# Substitutions in a nanobody designed against a Streptomyces protein

The target is a pyridoxamine 5'-phosphate oxidase family protein from Streptomyces.

Target sequence: MSRATAELPASTRAFLTRPYPATFTTLRRDGTPHVTPVRFTFDASTGLARVTTRAKARKARNVAAGGPADRVALCQADGFRWVTIEGRATVTDDPARLAEAVRRYIVRYRAAPPASLDLVVVEIAVDHVLSLNL

Starting nanobody, numbered sequentially along the chain: QVQLVESGGGLVQPGGSLRLSCAASGFTGGALFETWVRQAPGKGPEWIATILQDGETFYADSTKGRFTISRDNAKNTLYLQMTSLKPEDTALYYCARYVVDKGSGTVRTYRGPGTQVTVSS

This is the structural model for those sequences.
């Protein structure tokens, strides 16, 4: 269990369970940002955040490349309330880890992930959390 | 060649019941999970229920308590038992199967053409 995420305030943990999308920031090899909306899940007990996506999506390729910085960020906002979570990310196509990511996605969003070829999961070891107005 | 074919739809009166089937053929591996989705005219797709490889089930709030997802692995068939049907349940119902491709290790999604359910007096 990550100490940084296990000690989050209850209001922050509750906010992160709401089924809203977040912006997901990754870095290209040249250090420039790539930002898109994603659905994600966060497990406070393990400190893992998960984003399911296509293997060929820019966000997955940025993480897989391992560039100068392997840090990523997710920002979930609702008006003036927001949480940003940051961590180091890896991409996996392991069937068991994919199944776990999909299960958590369904629980949070009450929907199956969109149909796509070559589904992968970006796993984020969350080590920093910023928030406001929670 | 893999195939999913739904059946069991039809016209039913409010308060009635139907059992939908989704027969799978040609798959060489087990499903990671299987899902029912419906789409009413002029609306986007609506997730209804999912059953995972280990048998755990999840349901949309709109149909919870009225619909039951199940599967028969021997027949390679997924089911949706619908009860207490309402006019707003009128839709095209289709199944989807999420399968790990053993060659590449990635997840592929397959879905059927759907079966029409019409709830009307």
């Amino acid at each position: 269990m990550s100490r940084a995420t296990a000690e989050l305030p209850a209001s922050t943990r509750a906010f992160l369970t709401r089924p809203y999308p977040a912006t997901f920031t990754t870095l290209r090899r040249d250090g420039t940002p790539h930002v898109t909306p994603v659905r994600f899940t966060f497990d406070a007990s393990t400190g893992l955040a998960r984003v399911t996506t296509r293997a060929k999506a820019r966000k997955a390729r940025n993480v897989a490349a391992g560039g100068p910085a392997d840090r990523v960020a997710l920002c979930q906002a609702d008006g003036f309330r927001w949480v940003t979570i940051e961590g180091r990310a890896t991409v996996t196509d392991d069937p068991a880890r994919l199944a776990e990511a999909v299960r958590r996605y369904i629980v949070r969003y009450r929907a199956a992930p969109p149909a796509s070829l070559d589904l992968v999961v970006v796993e984020i070891a969350v080590d920093h959390v910023l928030s406001l107005n929670l | 060649q893999v195939q999913l074919v739904e059946s069991g739809g039809g016209l039913v009166q409010p308060g009635g019941s139907l059992r939908l089937s989704c027969a799978a053929s040609g798959f060489t591996g087990g499903a990671l999970f299987e899902t029912w989705v419906r789409q009413a005219p002029g609306k986007g797709p609506e997730w209804i229920a999912t059953i995972l490889q280990d048998g755990e089930t999840f349901y949309a709030d709109s149909t919870k308590g009225r619909f039951t997802i199940s599967r028969d692995n021997a027949k390679n068939t997924l089911y949706l038992q619908m009860t207490s049907l309402k006019p707003e349940d009128t839709a095209l119902y289709y199944c989807a199967r999420y399968v790990v491709d053993k060659g590449s290790g990635t997840v592929r999604t397959y879905r059927g053409p759907g079966t029409q359910v019409t709830v009307s007096s």

All structures and effects described here are model predictions, untested by experiment.

## 1. Y59Q

In the starting design, the first incumbent, CDR2 residue Tyr59 hydrogen-bonds through its backbone to target Arg110. Once Y59Q is introduced, the predicted interaction persists essentially unaltered. Gln59 has no stable target contact, suggesting that the bond contributes little. Tyr59 is kept.

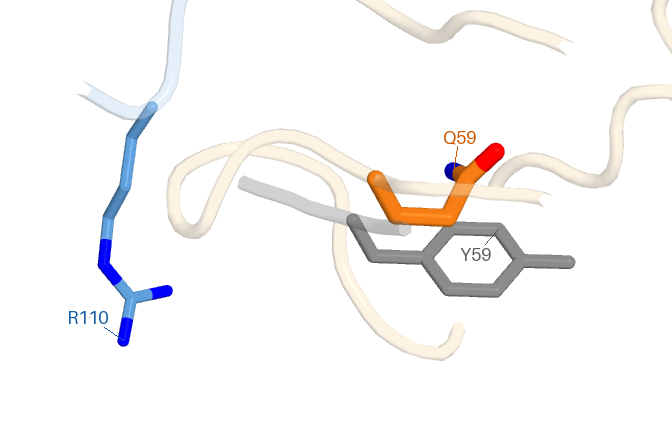
Y59Q beside target Arg110, with the old side chain gray, the new one orange and the target blue. In every panel, a dashed line is a polar contact in that particular model; only those that persist from model to model count as bonds in the text.

## 2. T106S

Binder Thr106, in CDR3, rests against and hydrogen-bonds to Asp118 in a target loop. Predicted binding with T106S holds. Serine keeps the hydroxyl and drops a methyl group, but its placement is too uncertain to show whether the bond survives. The incumbent stays.

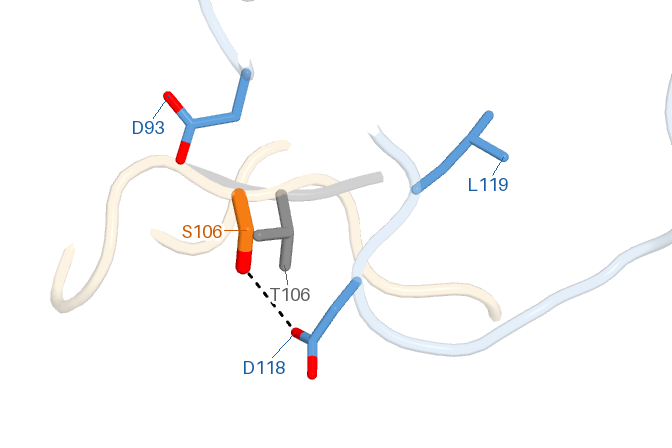
T106S with target Asp93, Asp118 and Leu119.

## 3. T109W

Binder Thr109, also in CDR3, lies against target loop residue Ala115. The T109W variant shows roughly unchanged binding in the model. The much larger tryptophan cannot be positioned reliably, so its tolerance has no structural explanation. Thr109 is retained.

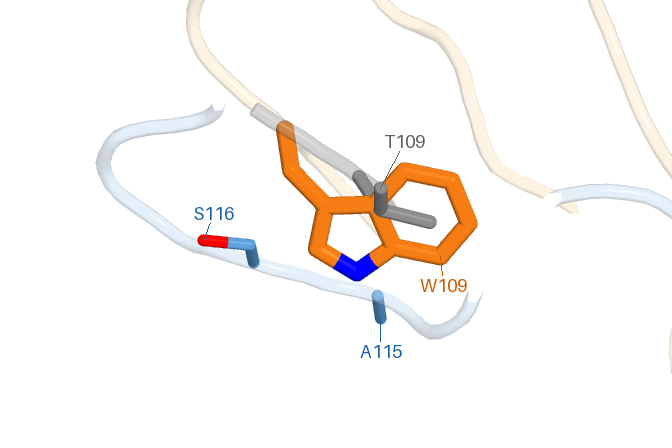
T109W with target Ala115 and Ser116.

## 4. L32V

Binder Leu32, in CDR1, contacts Ala99 on a target helix. Once L32V is introduced, the predicted interaction strengthens. Val32 still meets Ala99. A shorter, branched side chain may sit more comfortably against the helix, although the contacts alone do not explain the gain. This variant becomes the incumbent.

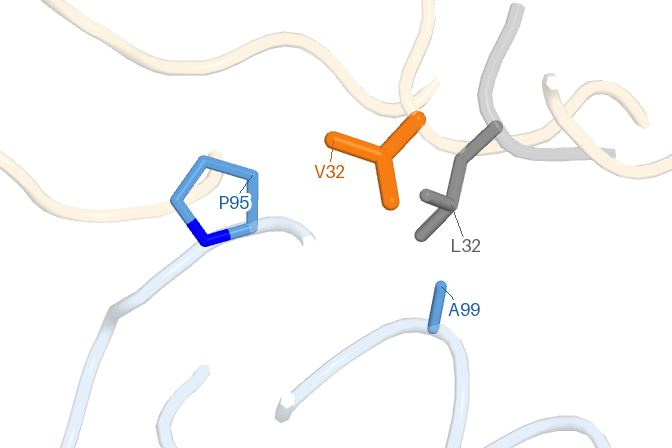
L32V with target Pro95 and Ala99.

## 5. L52F

Binder Leu52, in CDR2, touches the target helix only at Arg103. Predicted binding with L52F improves. Phe52 spans target Ala99, Val102, Arg103 and Ile106, and its ring probably covers this largely nonpolar helical face more fully than leucine can. Elsewhere, binder Thr106 gains contact with target Asp93, and binder Arg108 forms a salt bridge with target Asp118. L52F joins L32V in the incumbent.

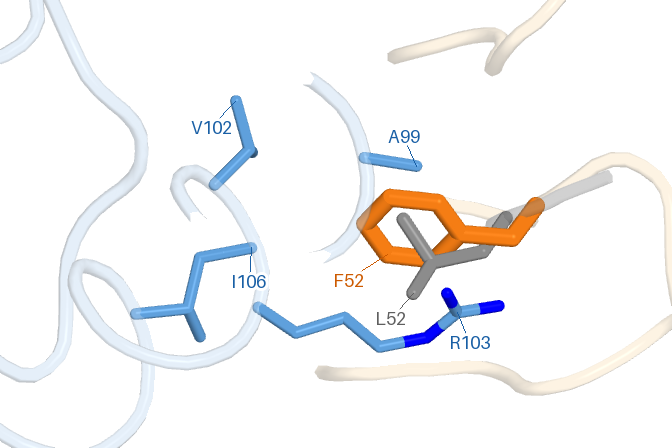
L52F with target Ala99, Val102, Arg103 and Ile106.

## 6. T106N

Binder Thr106 now contacts target Asp93 and Asp118, hydrogen-bonding to the latter. The T106N variant shows about the same computed binding. Asn106 stays against Asp118 but loses the hydrogen bond and the Asp93 contact, so neither appears essential. The incumbent is unchanged.

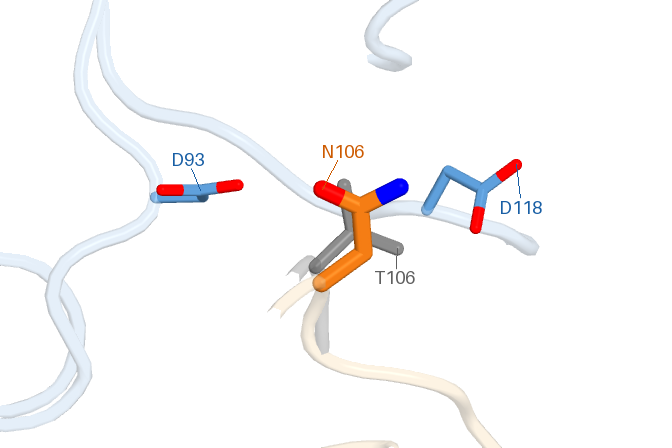
T106N with target Asp93 and Asp118.

## 7. R108E

Binder Arg108, in CDR3, makes the salt bridge to target Asp118. Once R108E reverses its charge, the modelled interaction remains much as it was. Glu108 only grazes target Ser116 and Leu117, and binder Thr106 leaves target Asp93. The bridge thus seems dispensable, which points to the Phe52 ring as the likelier source of the gain in trial 5. Arg108 stays.

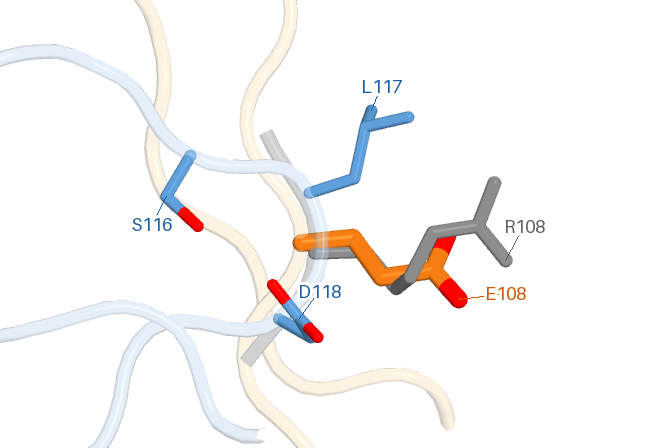
R108E with target Ser116, Leu117 and Asp118.

## 8. G105Y

Binder Gly105, in CDR3, makes marginal contact with target Asp93. Predicted binding with G105Y holds. The Tyr105 backbone hydrogen-bonds to Asp93, while binder Tyr98 gains a bond to target Pro114 and binder Thr109 gains bonds to target Leu117 and Asp118.

These gains may be offset by losses: binder Thr106 leaves Asp93, the Arg108 salt bridge breaks, and Thr109 gives up a bond to the backbone of target Ser116. The substitution is not carried forward.

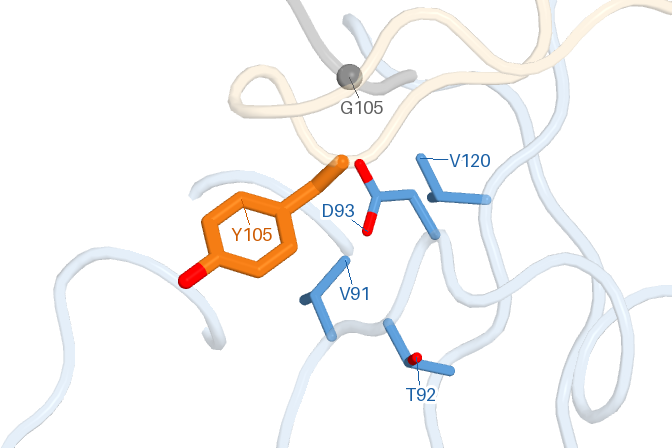
G105Y, with the old binder laid onto the new pose, beside target Val91, Thr92, Asp93 and Val120.

## 9. F52W/T106H

Binder Phe52 covers target Ala99, Val102, Arg103 and Ile106, while binder Thr106 meets target Asp93 and Asp118. The F52W/T106H variant shows far poorer predicted binding. Neither new residue can be placed with confidence. Because position 106 tolerates serine and asparagine, an oversized tryptophan at 52 is a plausible cause, but neither substitution is tried alone and histidine could also be responsible. Both are discarded.

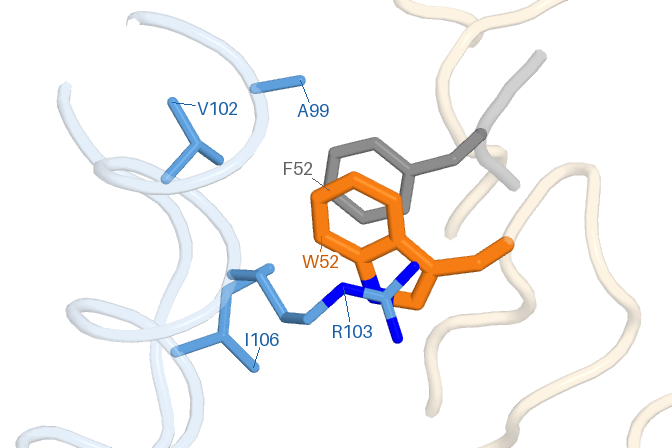
F52W with target Ala99, Val102, Arg103 and Ile106.

## 10. S104T/V107N

In the binder's CDR3, Ser104 brushes target Asp93, while Val107 lies against target Leu98 and forms backbone-to-backbone hydrogen bonds with target Asp118 and Leu119. Once S104T/V107N is introduced, the predicted interaction strengthens.

Thr104 has no persistent contact, whereas Asn107 hydrogen-bonds to the Asp93 backbone. Binder Tyr98 now meets Leu98 and bonds to the Leu119 backbone, while the binder loses its Thr106 contact with Asp93 and its Arg108 salt bridge. The asparagine amide may anchor the loop while Tyr98 takes over valine's nonpolar contact, although the credit cannot be divided between the substitutions. Both enter the incumbent.

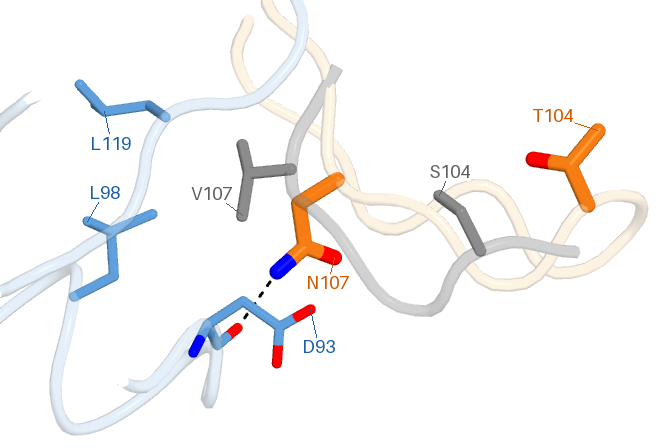
S104T/V107N with target Asp93, Leu98 and Leu119.

## 11. R108M

Binder Arg108 now only skims target Ser116 and Leu117. Predicted binding with R108M worsens. Met108 has just a faint contact with Leu117, a difference too small to explain the decline. Since glutamate is tolerated in an earlier incumbent, this position may prefer a well-solvated side chain of either charge. Arg108 is kept.

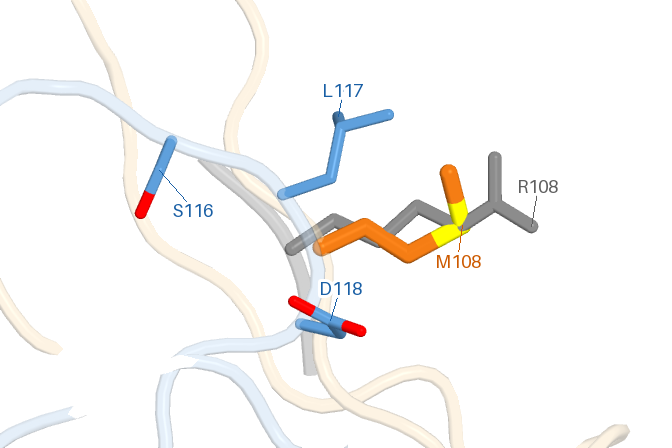
R108M with target Ser116, Leu117 and Asp118.

## 12. F58W

Binder Phe58, in CDR2, sits against target Arg103 and Ile106. The F58W variant shows poorer computed binding. Trp58 keeps Ile106 but trades Arg103 for target Val107, and binder Phe33 gains contact with target Leu119. The larger ring may fit less well along the helix. The incumbent stands.

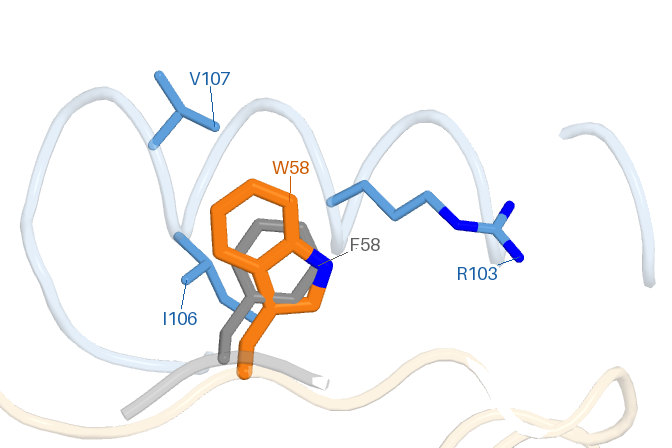
F58W with target Arg103, Ile106 and Val107.

## 13. T57I

Binder Thr57, in CDR2, has no consistent contact with the target. Once T57I is introduced, the predicted interaction is about as strong as before. Ile57 likewise fails to engage the target, which probably explains why the loss of polarity matters little. Thr57 remains.

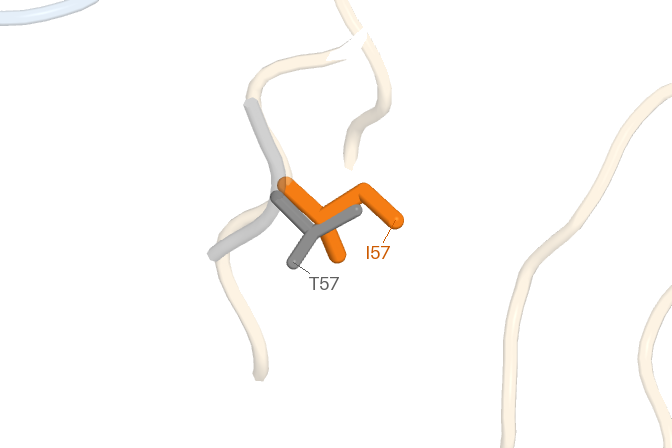
T57I, with no target residue close enough to be drawn.

## 14. F52V

Binder Phe52 still spans target Ala99, Val102, Arg103 and Ile106. Predicted binding with F52V worsens sharply. Val52 scarcely reaches Ala99 and Val102. The binder also loses the Asp54 salt bridge to Arg103, the Asn107 bond to target Asp93 and the Thr109 contact with target Ala115.

New contacts from binder Val32, Phe33 and Gln53 to target Leu98, Leu119 and Ala99, respectively, do not compensate. Valine is probably too short to cover the helix, allowing the surrounding interface to shift. Phe52 is retained.

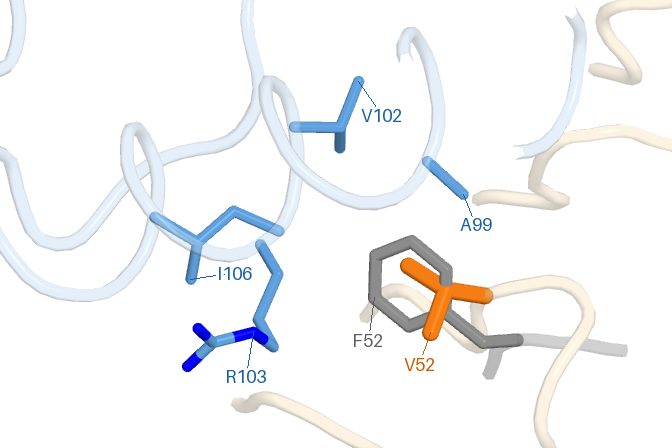
F52V with target Ala99, Val102, Arg103 and Ile106.

## 15. A31V/N107T

Binder Ala31, in CDR1, has no stable target contact, while binder Asn107 bonds to the backbone of target Asp93. The A31V/N107T variant shows poorer predicted binding. Val31 also lacks a stable contact. Thr107 gives up Asp93 and, much like the original valine, meets target Leu98 and pairs with the backbone of target Asp118. Binder Tyr59 regains its backbone bond to target Arg110. Loss of the asparagine anchor is the likelier cause, though A31V cannot be excluded. Neither substitution is kept.

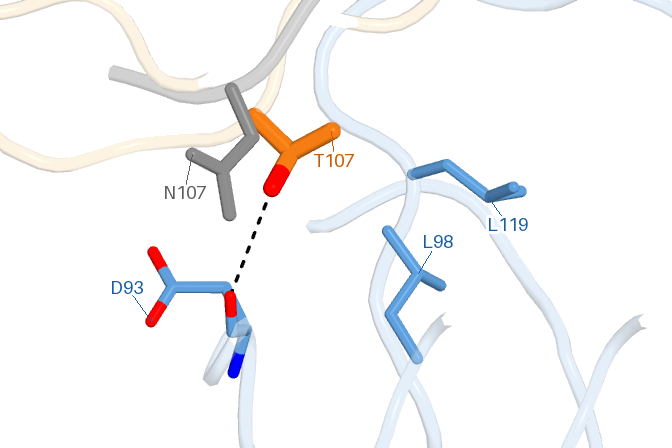
N107T with target Asp93, Leu98 and Leu119.

## Final design and target preferences

The best design carries L32V/L52F/S104T/V107N. It is predicted to bind far better than the starting nanobody, and its interface is modelled with moderate confidence.

Final sequence: QVQLVESGGGLVQPGGSLRLSCAASGFTGGAVFETWVRQAPGKGPEWIATIFQDGETFYADSTKGRFTISRDNAKNTLYLQMTSLKPEDTALYYCARYVVDKGTGTNRTYRGPGTQVTVSS

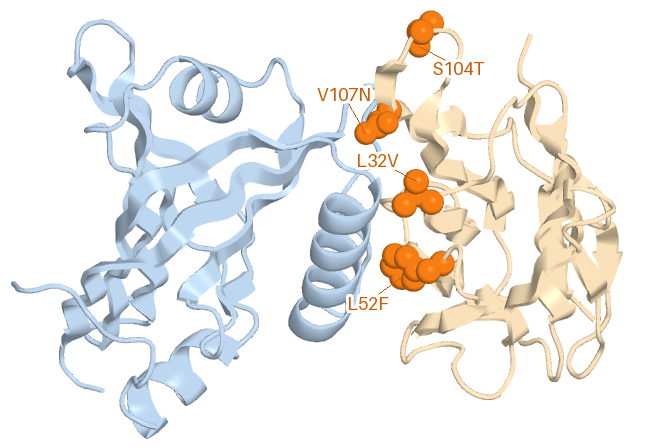
The final complex, with the target pale blue, the binder pale orange and side chains that differ from the start as orange spheres.

The predictions favor closely sized nonpolar side chains against the target's helical surface from Pro95 to Ile106. On the binder, that means compact valine at 32 and phenylalanine at both 52 and 58. Binder Phe33, Trp47, Thr50 and Val100 complete this packing. Acidic binder residues meet the target's arginines, Asp54 and Glu56 pairing with Arg103 and Asp61 with Arg110. These supporting roles rest on modelled contacts alone.

Against the target's loops, the predictions favor polar CDR3 side chains that bond to backbone: Asn107, introduced with Thr104, reaches target Asp93, and Thr109 reaches target Ser116. Nearby, binder Tyr98 combines packing against target Leu98 with a bond to the Leu119 backbone. Binder positions 57, 59, 105, 106 and 109 tolerate the single substitutions tried, without benefit. The predictions disfavor a small side chain such as valine at 52, tryptophan at 58, methionine at 108, and the pairs F52W/T106H and A31V/N107T.